Designing a nanobody against a Thalassotalea STAS/SEC14 domain protein

The starting design is a 118-residue nanobody that sits against a mostly helical surface of its target, a STAS/SEC14 domain-containing protein from Thalassotalea, using its framework as well as its three CDR loops. However plausible they look, all structures and binding effects here are computed, not measured.

Target: MLYRLSFGYIKKLSENTAEVIVNNNVTFTLEMVEEYETFLQQHYSNKLGILVNKINRYTYTPEAQLCIGSLSNIAAFAIVHYHPFDAKQTNILAHARSVDKLNMKTFDGYQLGRECALNWLKLELQNCHS

Starting binder: QVKLEESGGGLVQAGGSLRLSCAASGSISGVSRRGWFRQAPGKEREFVADIRLSDDGTYYADSVKGRFTIYRDNYKNTVYLQMNSLKPEDTAVYYCNALKLELKEVYWGQGTQVTVSS

This is the structural model for those sequences.
Amino acid sequence: MLYRLSFGYIKKLSENTAEVIVNNNVTFTLEMVEEYETFLQQHYSNKLGILVNKINRYTYTPEAQLCIGSLSNIAAFAIVHYHPFDAKQTNILAHARSVDKLNMKTFDGYQLGRECALNWLKLELQNCHS
Amino acid sequence: QVKLEESGGGLVQAGGSLRLSCAASGSISGVSRRGWFRQAPGKEREFVADIRLSDDGTYYADSVKGRFTIYRDNYKNTVYLQMNSLKPEDTAVYYCNALKLELKEVYWGQGTQVTVSS
Repeated sequence: MLYRLSFGYIKKLSENTAEVIVNNNVTFTLEMVEEYETFLQQHYSNKLGILVNKINRYTYTPEAQLCIGSLSNIAAFAIVHYHPFDAKQTNILAHARSVDKLNMKTFDGYQLGRECALNWLKLELQNCHS
Repeated sequence: QVKLEESGGGLVQAGGSLRLSCAASGSISGVSRRGWFRQAPGKEREFVADIRLSDDGTYYADSVKGRFTIYRDNYKNTVYLQMNSLKPEDTAVYYCNALKLELKEVYWGQGTQVTVSS
């Protein structure tokens, strides 16, 4: 099931997995972080795996860098890249959040990255809450 | 209402050192992290360093690791950035921040200019 938000779309892939697609040229703001988290809290009650599918080019404000992915029930983020720009943006976020030790892993979208990302999320969800 | 004031910026030659200070006042209860970003002309504001207040865990951008040190004074509500071995690439306005993560509130100082001449 696909849900339209201000910044793009969230696809509910399962009871514990969501795919996030941000629109091209969006600057992801703290307000969008709040919208994103409100959506996740309303649609998911258990441990959650997030597939961030970077099919479009977008950036984060410094405030969004500091705050995104803070929900305690998010067990893992799988980030699928299609462009060196995506890798750069993910590294920027990872450095700003290194103190939080977010469980993030990157995947090359041109080498079956989306499929590998979903498989990795399944494993991470098995390792967390029973 | 967290107020942040940066100080300690200035002009320094390459290889030199500066110490930035960021004093916090106002309703500082619930601040979970303090840190520094910087912005060079024509560039986006980028992460530099962060300190987690619960355990003093520190983290650095790759470009400054080993040269910069973030630390705090518990009694003065002040966070410091010691910047050693400065390079012209470190030239930027440095902004301190305070994060109240539960409230999704980020507070910024006014910025302090650091200029590193070759």

Numbering is sequential along each chain rather than by an antibody scheme. The binder's Phe37, Arg45, Val106 and Trp108 gather around the target's Pro62, Glu63 and Leu66. The binder's Arg33, Phe47, Arg52, Tyr59 and Asp62 meet the target helix from His95 to Asp100. From CDR3, Leu101 reaches the target's Cys67 and Ser70, and Lys104 pairs with its Glu37.

The first candidate combines Tyr59→Phe in CDR2 with Asn97→Gly in CDR3. The tyrosine rests on the target's Ser98 and Val99, and the asparagine grazes its Leu66. The predicted result is a large impairment. No reliable pose emerges. Phenylalanine lacks only a hydroxyl, while glycine could loosen the base of CDR3, but their effects cannot be separated.

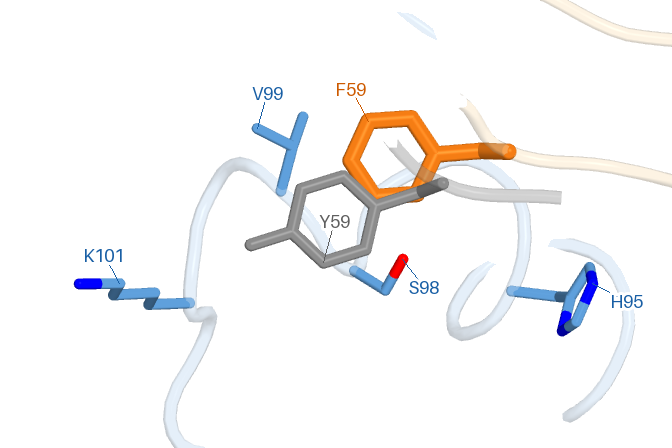
Tyr59→Phe near target His95, Ser98 and Val99, with the old side chain gray, the new one orange and target residues blue. Here and below, any dashes link polar atoms that lie close in one sampled model; the text follows the consensus of the predictions, so the two can differ.

The next candidate makes Asp50→Val and Tyr59→Val in CDR2. Asp50 skims the target's Leu66, Ala96 and Val99, beside the patch that Tyr59 covers. These swaps are expected to leave affinity about intact, and the starting design stays. Both valines touch the target's Val99, and Val59 also meets its His95 and Ser98, while the binder's Phe47 leaves that histidine. One set of contacts seems to replace an equivalent one.

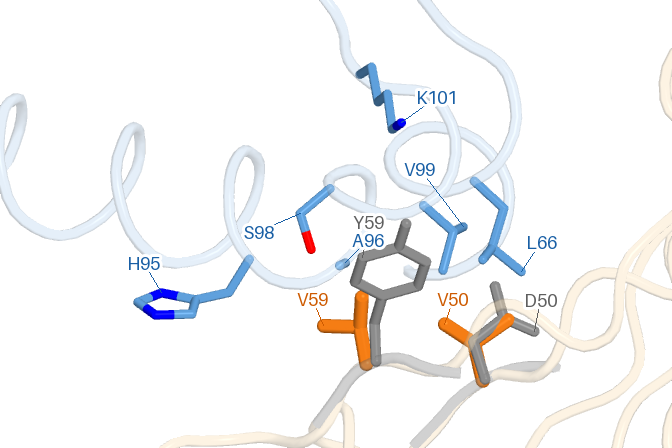
Asp50→Val and Tyr59→Val near target Leu66, His95, Ser98 and Val99.

Arg33→Ser in CDR1 comes with Leu103→Gly in CDR3. Arg33 lies on the target's Val99 and forms a salt bridge with its Asp100, close to its positive Arg97; Leu103 only brushes its Glu34. The mutant is predicted to be affinity-neutral and is set aside. Neither new residue holds a contact. Relief from charge repulsion may offset the lost bridge.

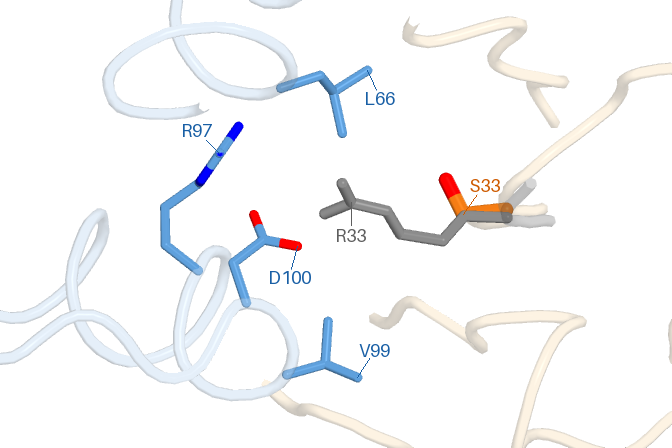
Arg33→Ser near target Arg97, Val99 and Asp100.

Arg33→Trp replaces the same bridging arginine, while Val106→Lys replaces a CDR3 valine lying against the target's Glu63 and Leu66. The computed effect on binding, judged against the best design so far, is a large reduction. The binder cannot be placed with confidence. A bulky ring may crowd one site, or a charge may sit badly beside the target's leucine at the other.

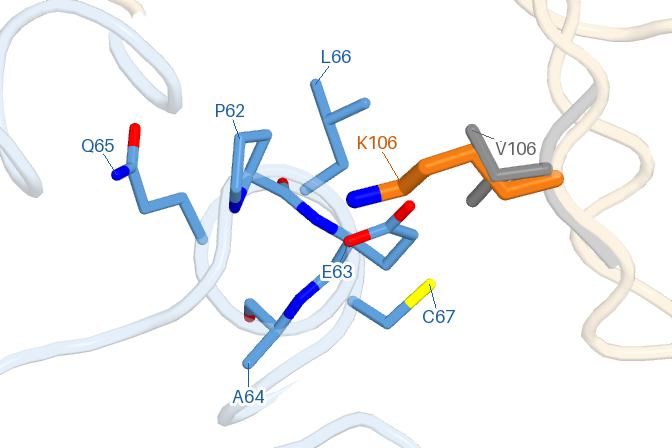
Val106→Lys, laid onto the earlier design's pose, near target Glu63, Leu66 and Cys67.

Leu101→Ser and Leu103→Lys make CDR3 more polar. Leu101 covers the target's Cys67 and Ser70, and Leu103 hardly reaches its Glu34. Prediction places the pair level with the best design so far, which stays. Neither replacement keeps a steady contact, suggesting that these leucines contribute little here.

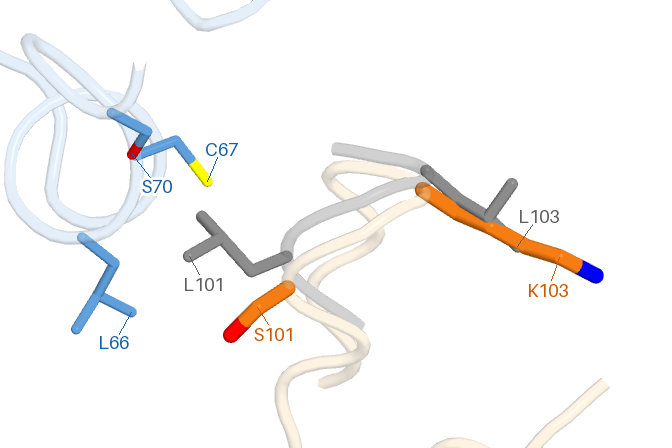
Leu101→Ser and Leu103→Lys with target Leu66, Cys67 and Ser70.

Leu99→Met and Leu103→His also change CDR3, where Leu99 lightly touches the target's Leu66 and Cys67, and Leu103 its Glu34. In the modelled complex, this variant binds far less favorably than the best design so far. It has no trustworthy pose, and the faint original contacts do not explain so large a loss.

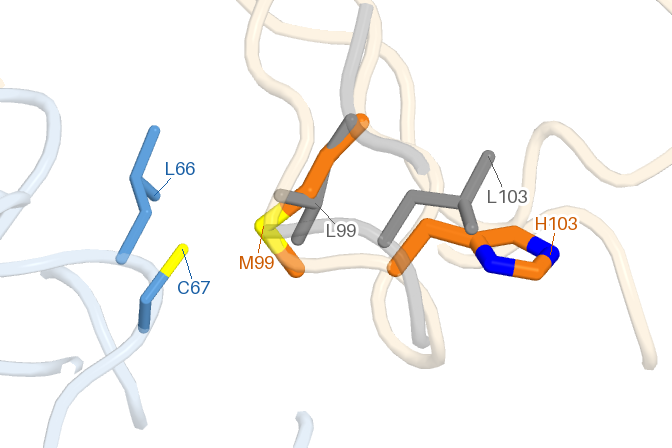
Leu99→Met and Leu103→His with target Leu66 and Cys67.

Tyr59→Pro removes the ring over the target's Ser98 and Val99, and Val106→Ile enlarges the side chain on its Glu63 and Leu66. The prediction is an improvement, and both swaps are carried forward. Pro59 meets the target's Ala96 and Val99, while Ile106 keeps only its Glu63. The binder's Arg33 gains a hydrogen bond to the target's Ala96 backbone, Arg52 a salt bridge to its Asp100, and Leu99 a contact with its Cys67, although Trp108 lets go of its Glu63. A compact residue at binder position 59 may let the neighbors settle closer, but neither swap is tested alone.

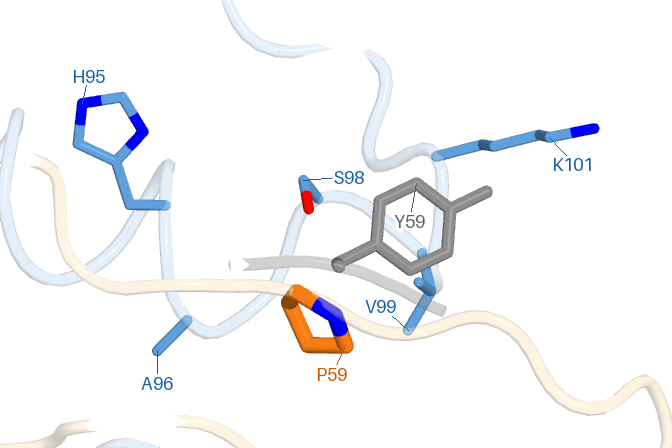
Tyr59→Pro near target Ala96, Ser98 and Val99.

On this new background come Lys104→Arg and Ile106→Val. The lysine lies along the target's Leu30 and Glu34 and pairs with its Glu37; the isoleucine touches its Glu63. The swaps are expected to raise affinity, giving a new best design so far, with Pro59, Arg104 and the original Val106. Arg104 keeps the bridge and leans on the target's Cys67. The binder's Trp108 and Asp62 regain hydrogen bonds to the target's Glu63 and His95, respectively. Valine may leave the tryptophan more room, or arginine may seat the loop better.

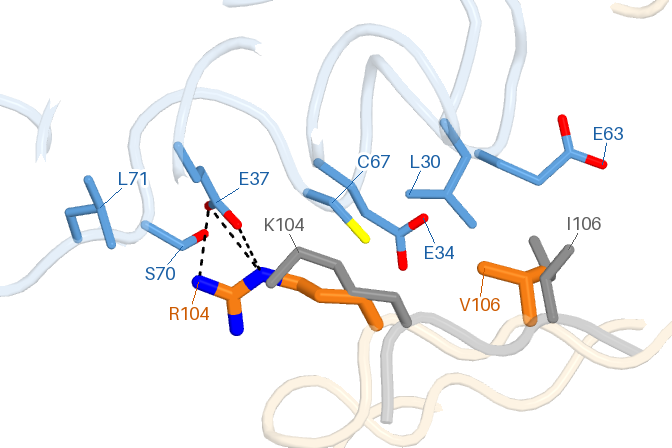
Lys104→Arg and Ile106→Val near target Glu37, Glu63 and Cys67.

Arg34→Met changes a CDR1 residue with no lasting target contact, and Pro59→Tyr replaces the proline on the target's Val99. The mutant is predicted to be strongly affinity-reducing. Met34 makes no steady contact either, Tyr59 returns to the target's Ser98 and Val99, and the binder's Arg52 loses its bridge to target Asp100. The ring may hold CDR2 away, and Arg34 may support the binder's own structure.

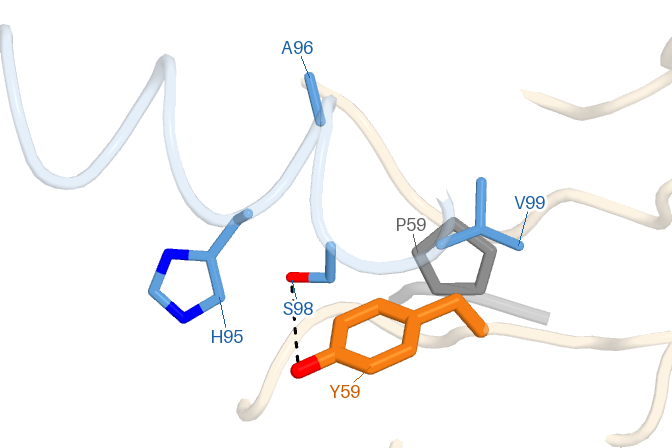
Pro59→Tyr near target His95, Ser98 and Val99.

Arg33→Lys is paired with Gly57→Ser in CDR2. Arg33 now bonds to the target's Ala96 backbone and Asp100, while Gly57 just reaches its Val99. The computed effect on binding is neutral, and neither swap is kept. Lys33 retains the salt bridge without the backbone bond, and Ser57 settles against the target's Val99. Lysine appears to be an adequate substitute.

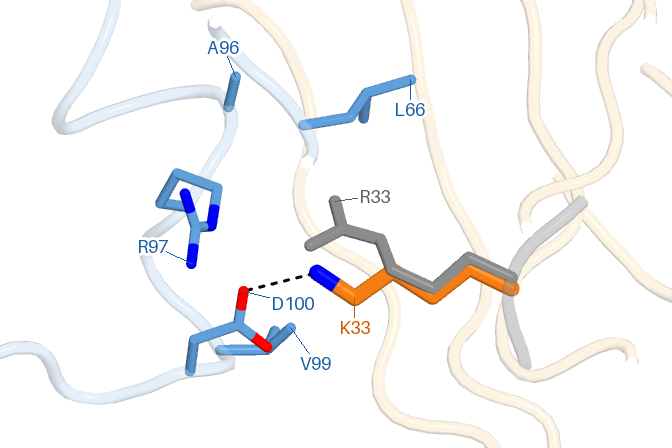
Arg33→Lys near target Ala96, Arg97 and Asp100.

Gly57→Ser and Pro59→Tyr enlarge two residues at the target's Val99, which the glycine grazes and the proline rests on. Prediction places this candidate below the best design so far. Ser57 makes only slight contact. Tyr59 hydrogen-bonds to the target's His95 and touches its Ser98, but the binder's Arg52 again loses its salt bridge. Both returns to tyrosine fare worse, suggesting that the ring fits less well than proline despite its added contacts.

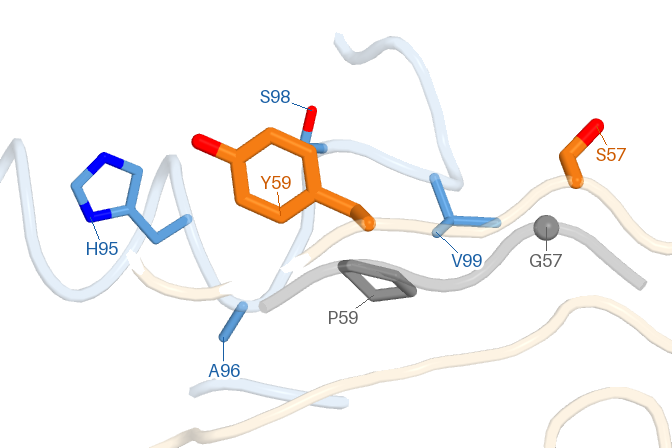
Gly57→Ser and Pro59→Tyr near target His95, Ser98 and Val99.

Gly57→Ser next accompanies Leu103→Lys. The old residues make only glancing contact with the target's Val99 and Glu34, respectively. In the modelled complex, the variant binds far less favorably. Ser57 lies against the target's Val99, Lys103 finds no steady partner, and the binder's Leu101 slips off target Cys67. Each swap has already appeared in a neutral pair, and the contacts do not account for this drop.

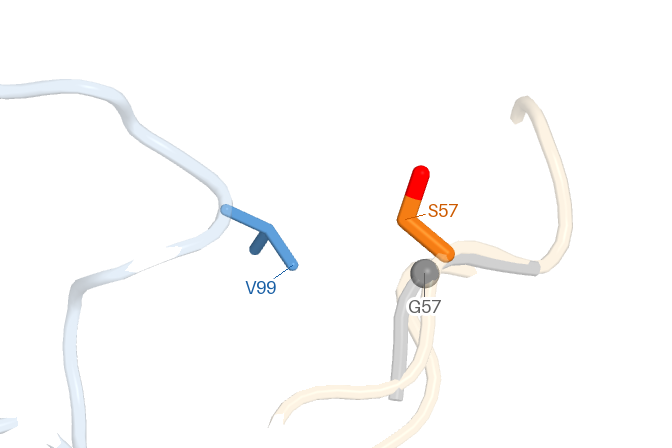
Gly57→Ser beside target Val99.

Arg33→Lys and Arg104→Lys alter the residues bridging to the target's Asp100 and Glu37. The prediction is a wash, so the arginines stay. Both bridges survive; Lys33 gives up the backbone bond, and Lys104 lies along the target's Leu30, Glu34 and Cys67. Either positive side chain seems to serve at these sites.

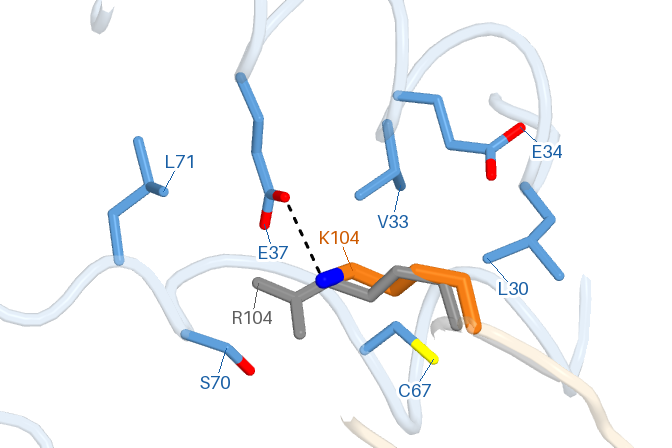
Arg104→Lys near target Leu30, Glu34, Glu37 and Cys67.

Arg52→Phe and Pro59→Met replace two CDR2 residues resting on the target's Val99. The arginine also hydrogen-bonds to that valine's backbone and pairs with target Asp100. The swaps are expected to lower affinity sharply. No dependable pose is found. Phenylalanine cannot make those polar bonds, and two large nonpolar side chains may crowd the helix.

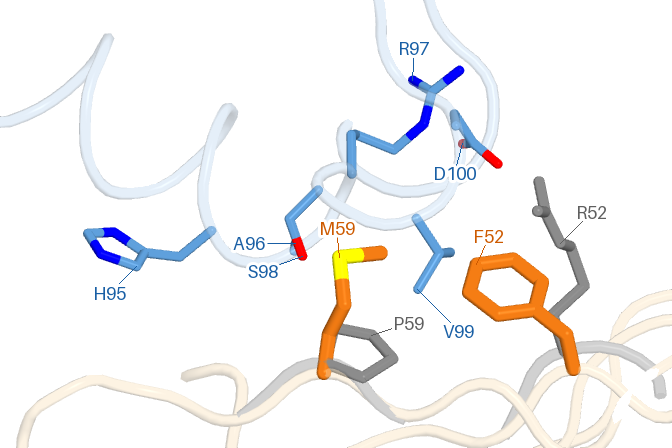
Arg52→Phe and Pro59→Met, laid onto the earlier design's pose, near target Ser98, Val99 and Asp100.

Asp50→Glu lengthens a residue that skims the target's Leu66, and Arg52→Ser shortens the one engaging its Val99 and Asp100. The mutant is predicted to be affinity-neutral and is not adopted. Glu50 makes only faint contacts, while Ser52 still touches the target's Val99 but loses both polar bonds. Those bonds therefore look dispensable, making crowding the likelier explanation for the previous candidate.

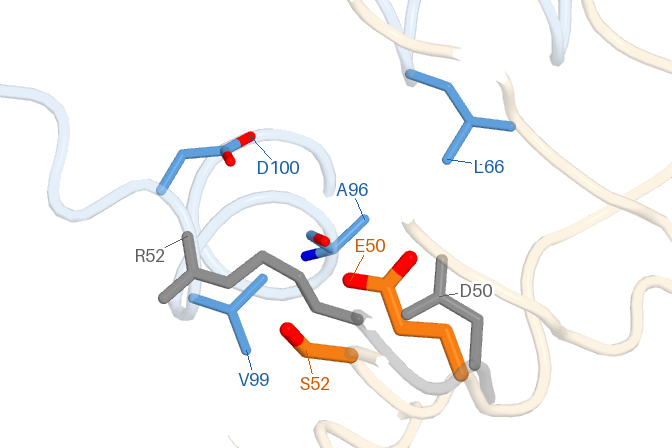
Asp50→Glu and Arg52→Ser near target Leu66, Val99 and Asp100.

Arg33→Lys now comes with Pro59→Gly. The arginine bonds to the target's Ala96 backbone and Asp100, and the proline sits on its Val99. The computed effect on binding is an improvement, and both swaps are kept. Gly59 scarcely meets the target, but the binder's Lys33 and Asp50 now press against target Val99. Lys33 keeps the bridge to target Asp100, while the binder's Arg52 loses its own. Since Arg33→Lys appears in two neutral pairs, glycine may be helping by making room, though it is never tested alone.

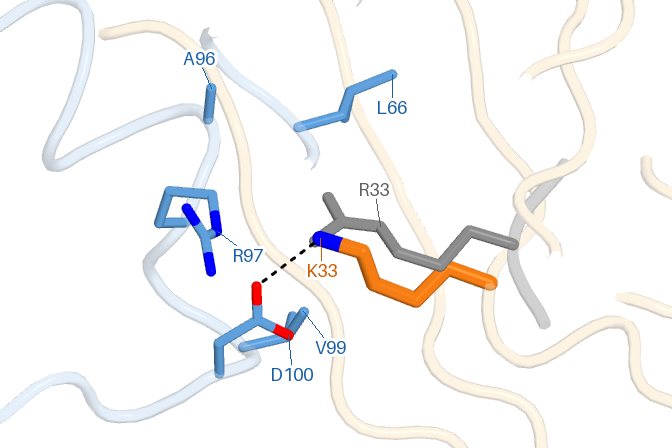
Arg33→Lys near target Arg97, Val99 and Asp100.

Arg104→Val and Val106→Arg exchange two CDR3 side chains. Arg104 pairs with the target's Glu37 and touches its Cys67; Val106 covers its Glu63 and Leu66. Prediction places this candidate far below the best design so far. Its pose is uncertain, but the exchange probably removes a salt bridge and forces a long, charged side chain into a site suited to a small, nonpolar one.

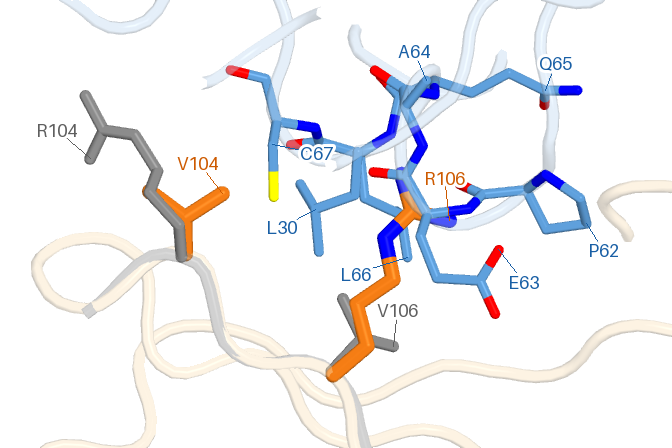
Arg104→Val and Val106→Arg, laid onto the earlier design's pose, near target Glu63, Leu66 and Cys67.

The best design overall carries Arg33→Lys, Tyr59→Gly and Lys104→Arg relative to the start. It is predicted to bind far better, with a confidently modelled interface.

Final binder: QVKLEESGGGLVQAGGSLRLSCAASGSISGVSKRGWFRQAPGKEREFVADIRLSDDGTGYADSVKGRFTIYRDNYKNTVYLQMNSLKPEDTAVYYCNALKLELREVYWGQGTQVTVSS

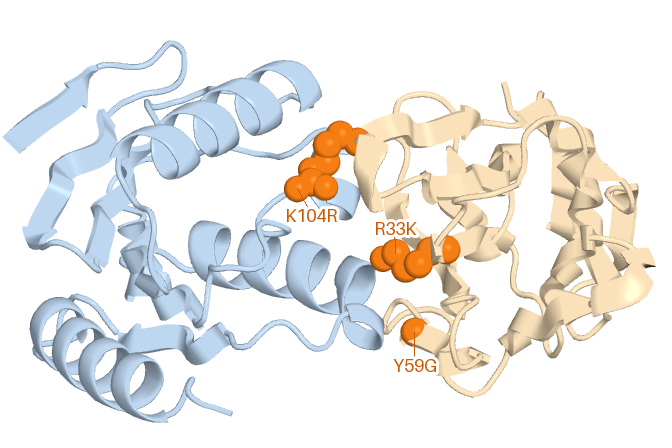
The whole final complex, with the target pale blue, the binder pale orange and the side chains that differ from the start as orange spheres.

The predictions favor a binder that covers the target's Pro62, Glu63 and Leu66 with Phe37, Arg45, Trp108 and a small, branched, nonpolar residue at 106. The binder's Phe47 and Asp62 meet target His95, though the framework contacts are never varied. Beside this core, arginine or lysine at binder position 104 pairs with target Glu37. Around target Val99, the favored designs have glycine or proline at binder position 59 and a positive residue at 33 facing target Asp100, although serine is tolerated at 33 or 52 in the pairs tried.

The predictions argue against large side chains at binder position 59, aromatic rings at 33 or 52, and positive charge at 106. They also suggest caution with the binder's Arg34, Asn97, Leu99 and Leu103, despite their having little or no target contact. Because every swap comes in a pair, these preferences are inferences, but together they suggest that a close, uncrowded fit matters more to this target than extra contacts.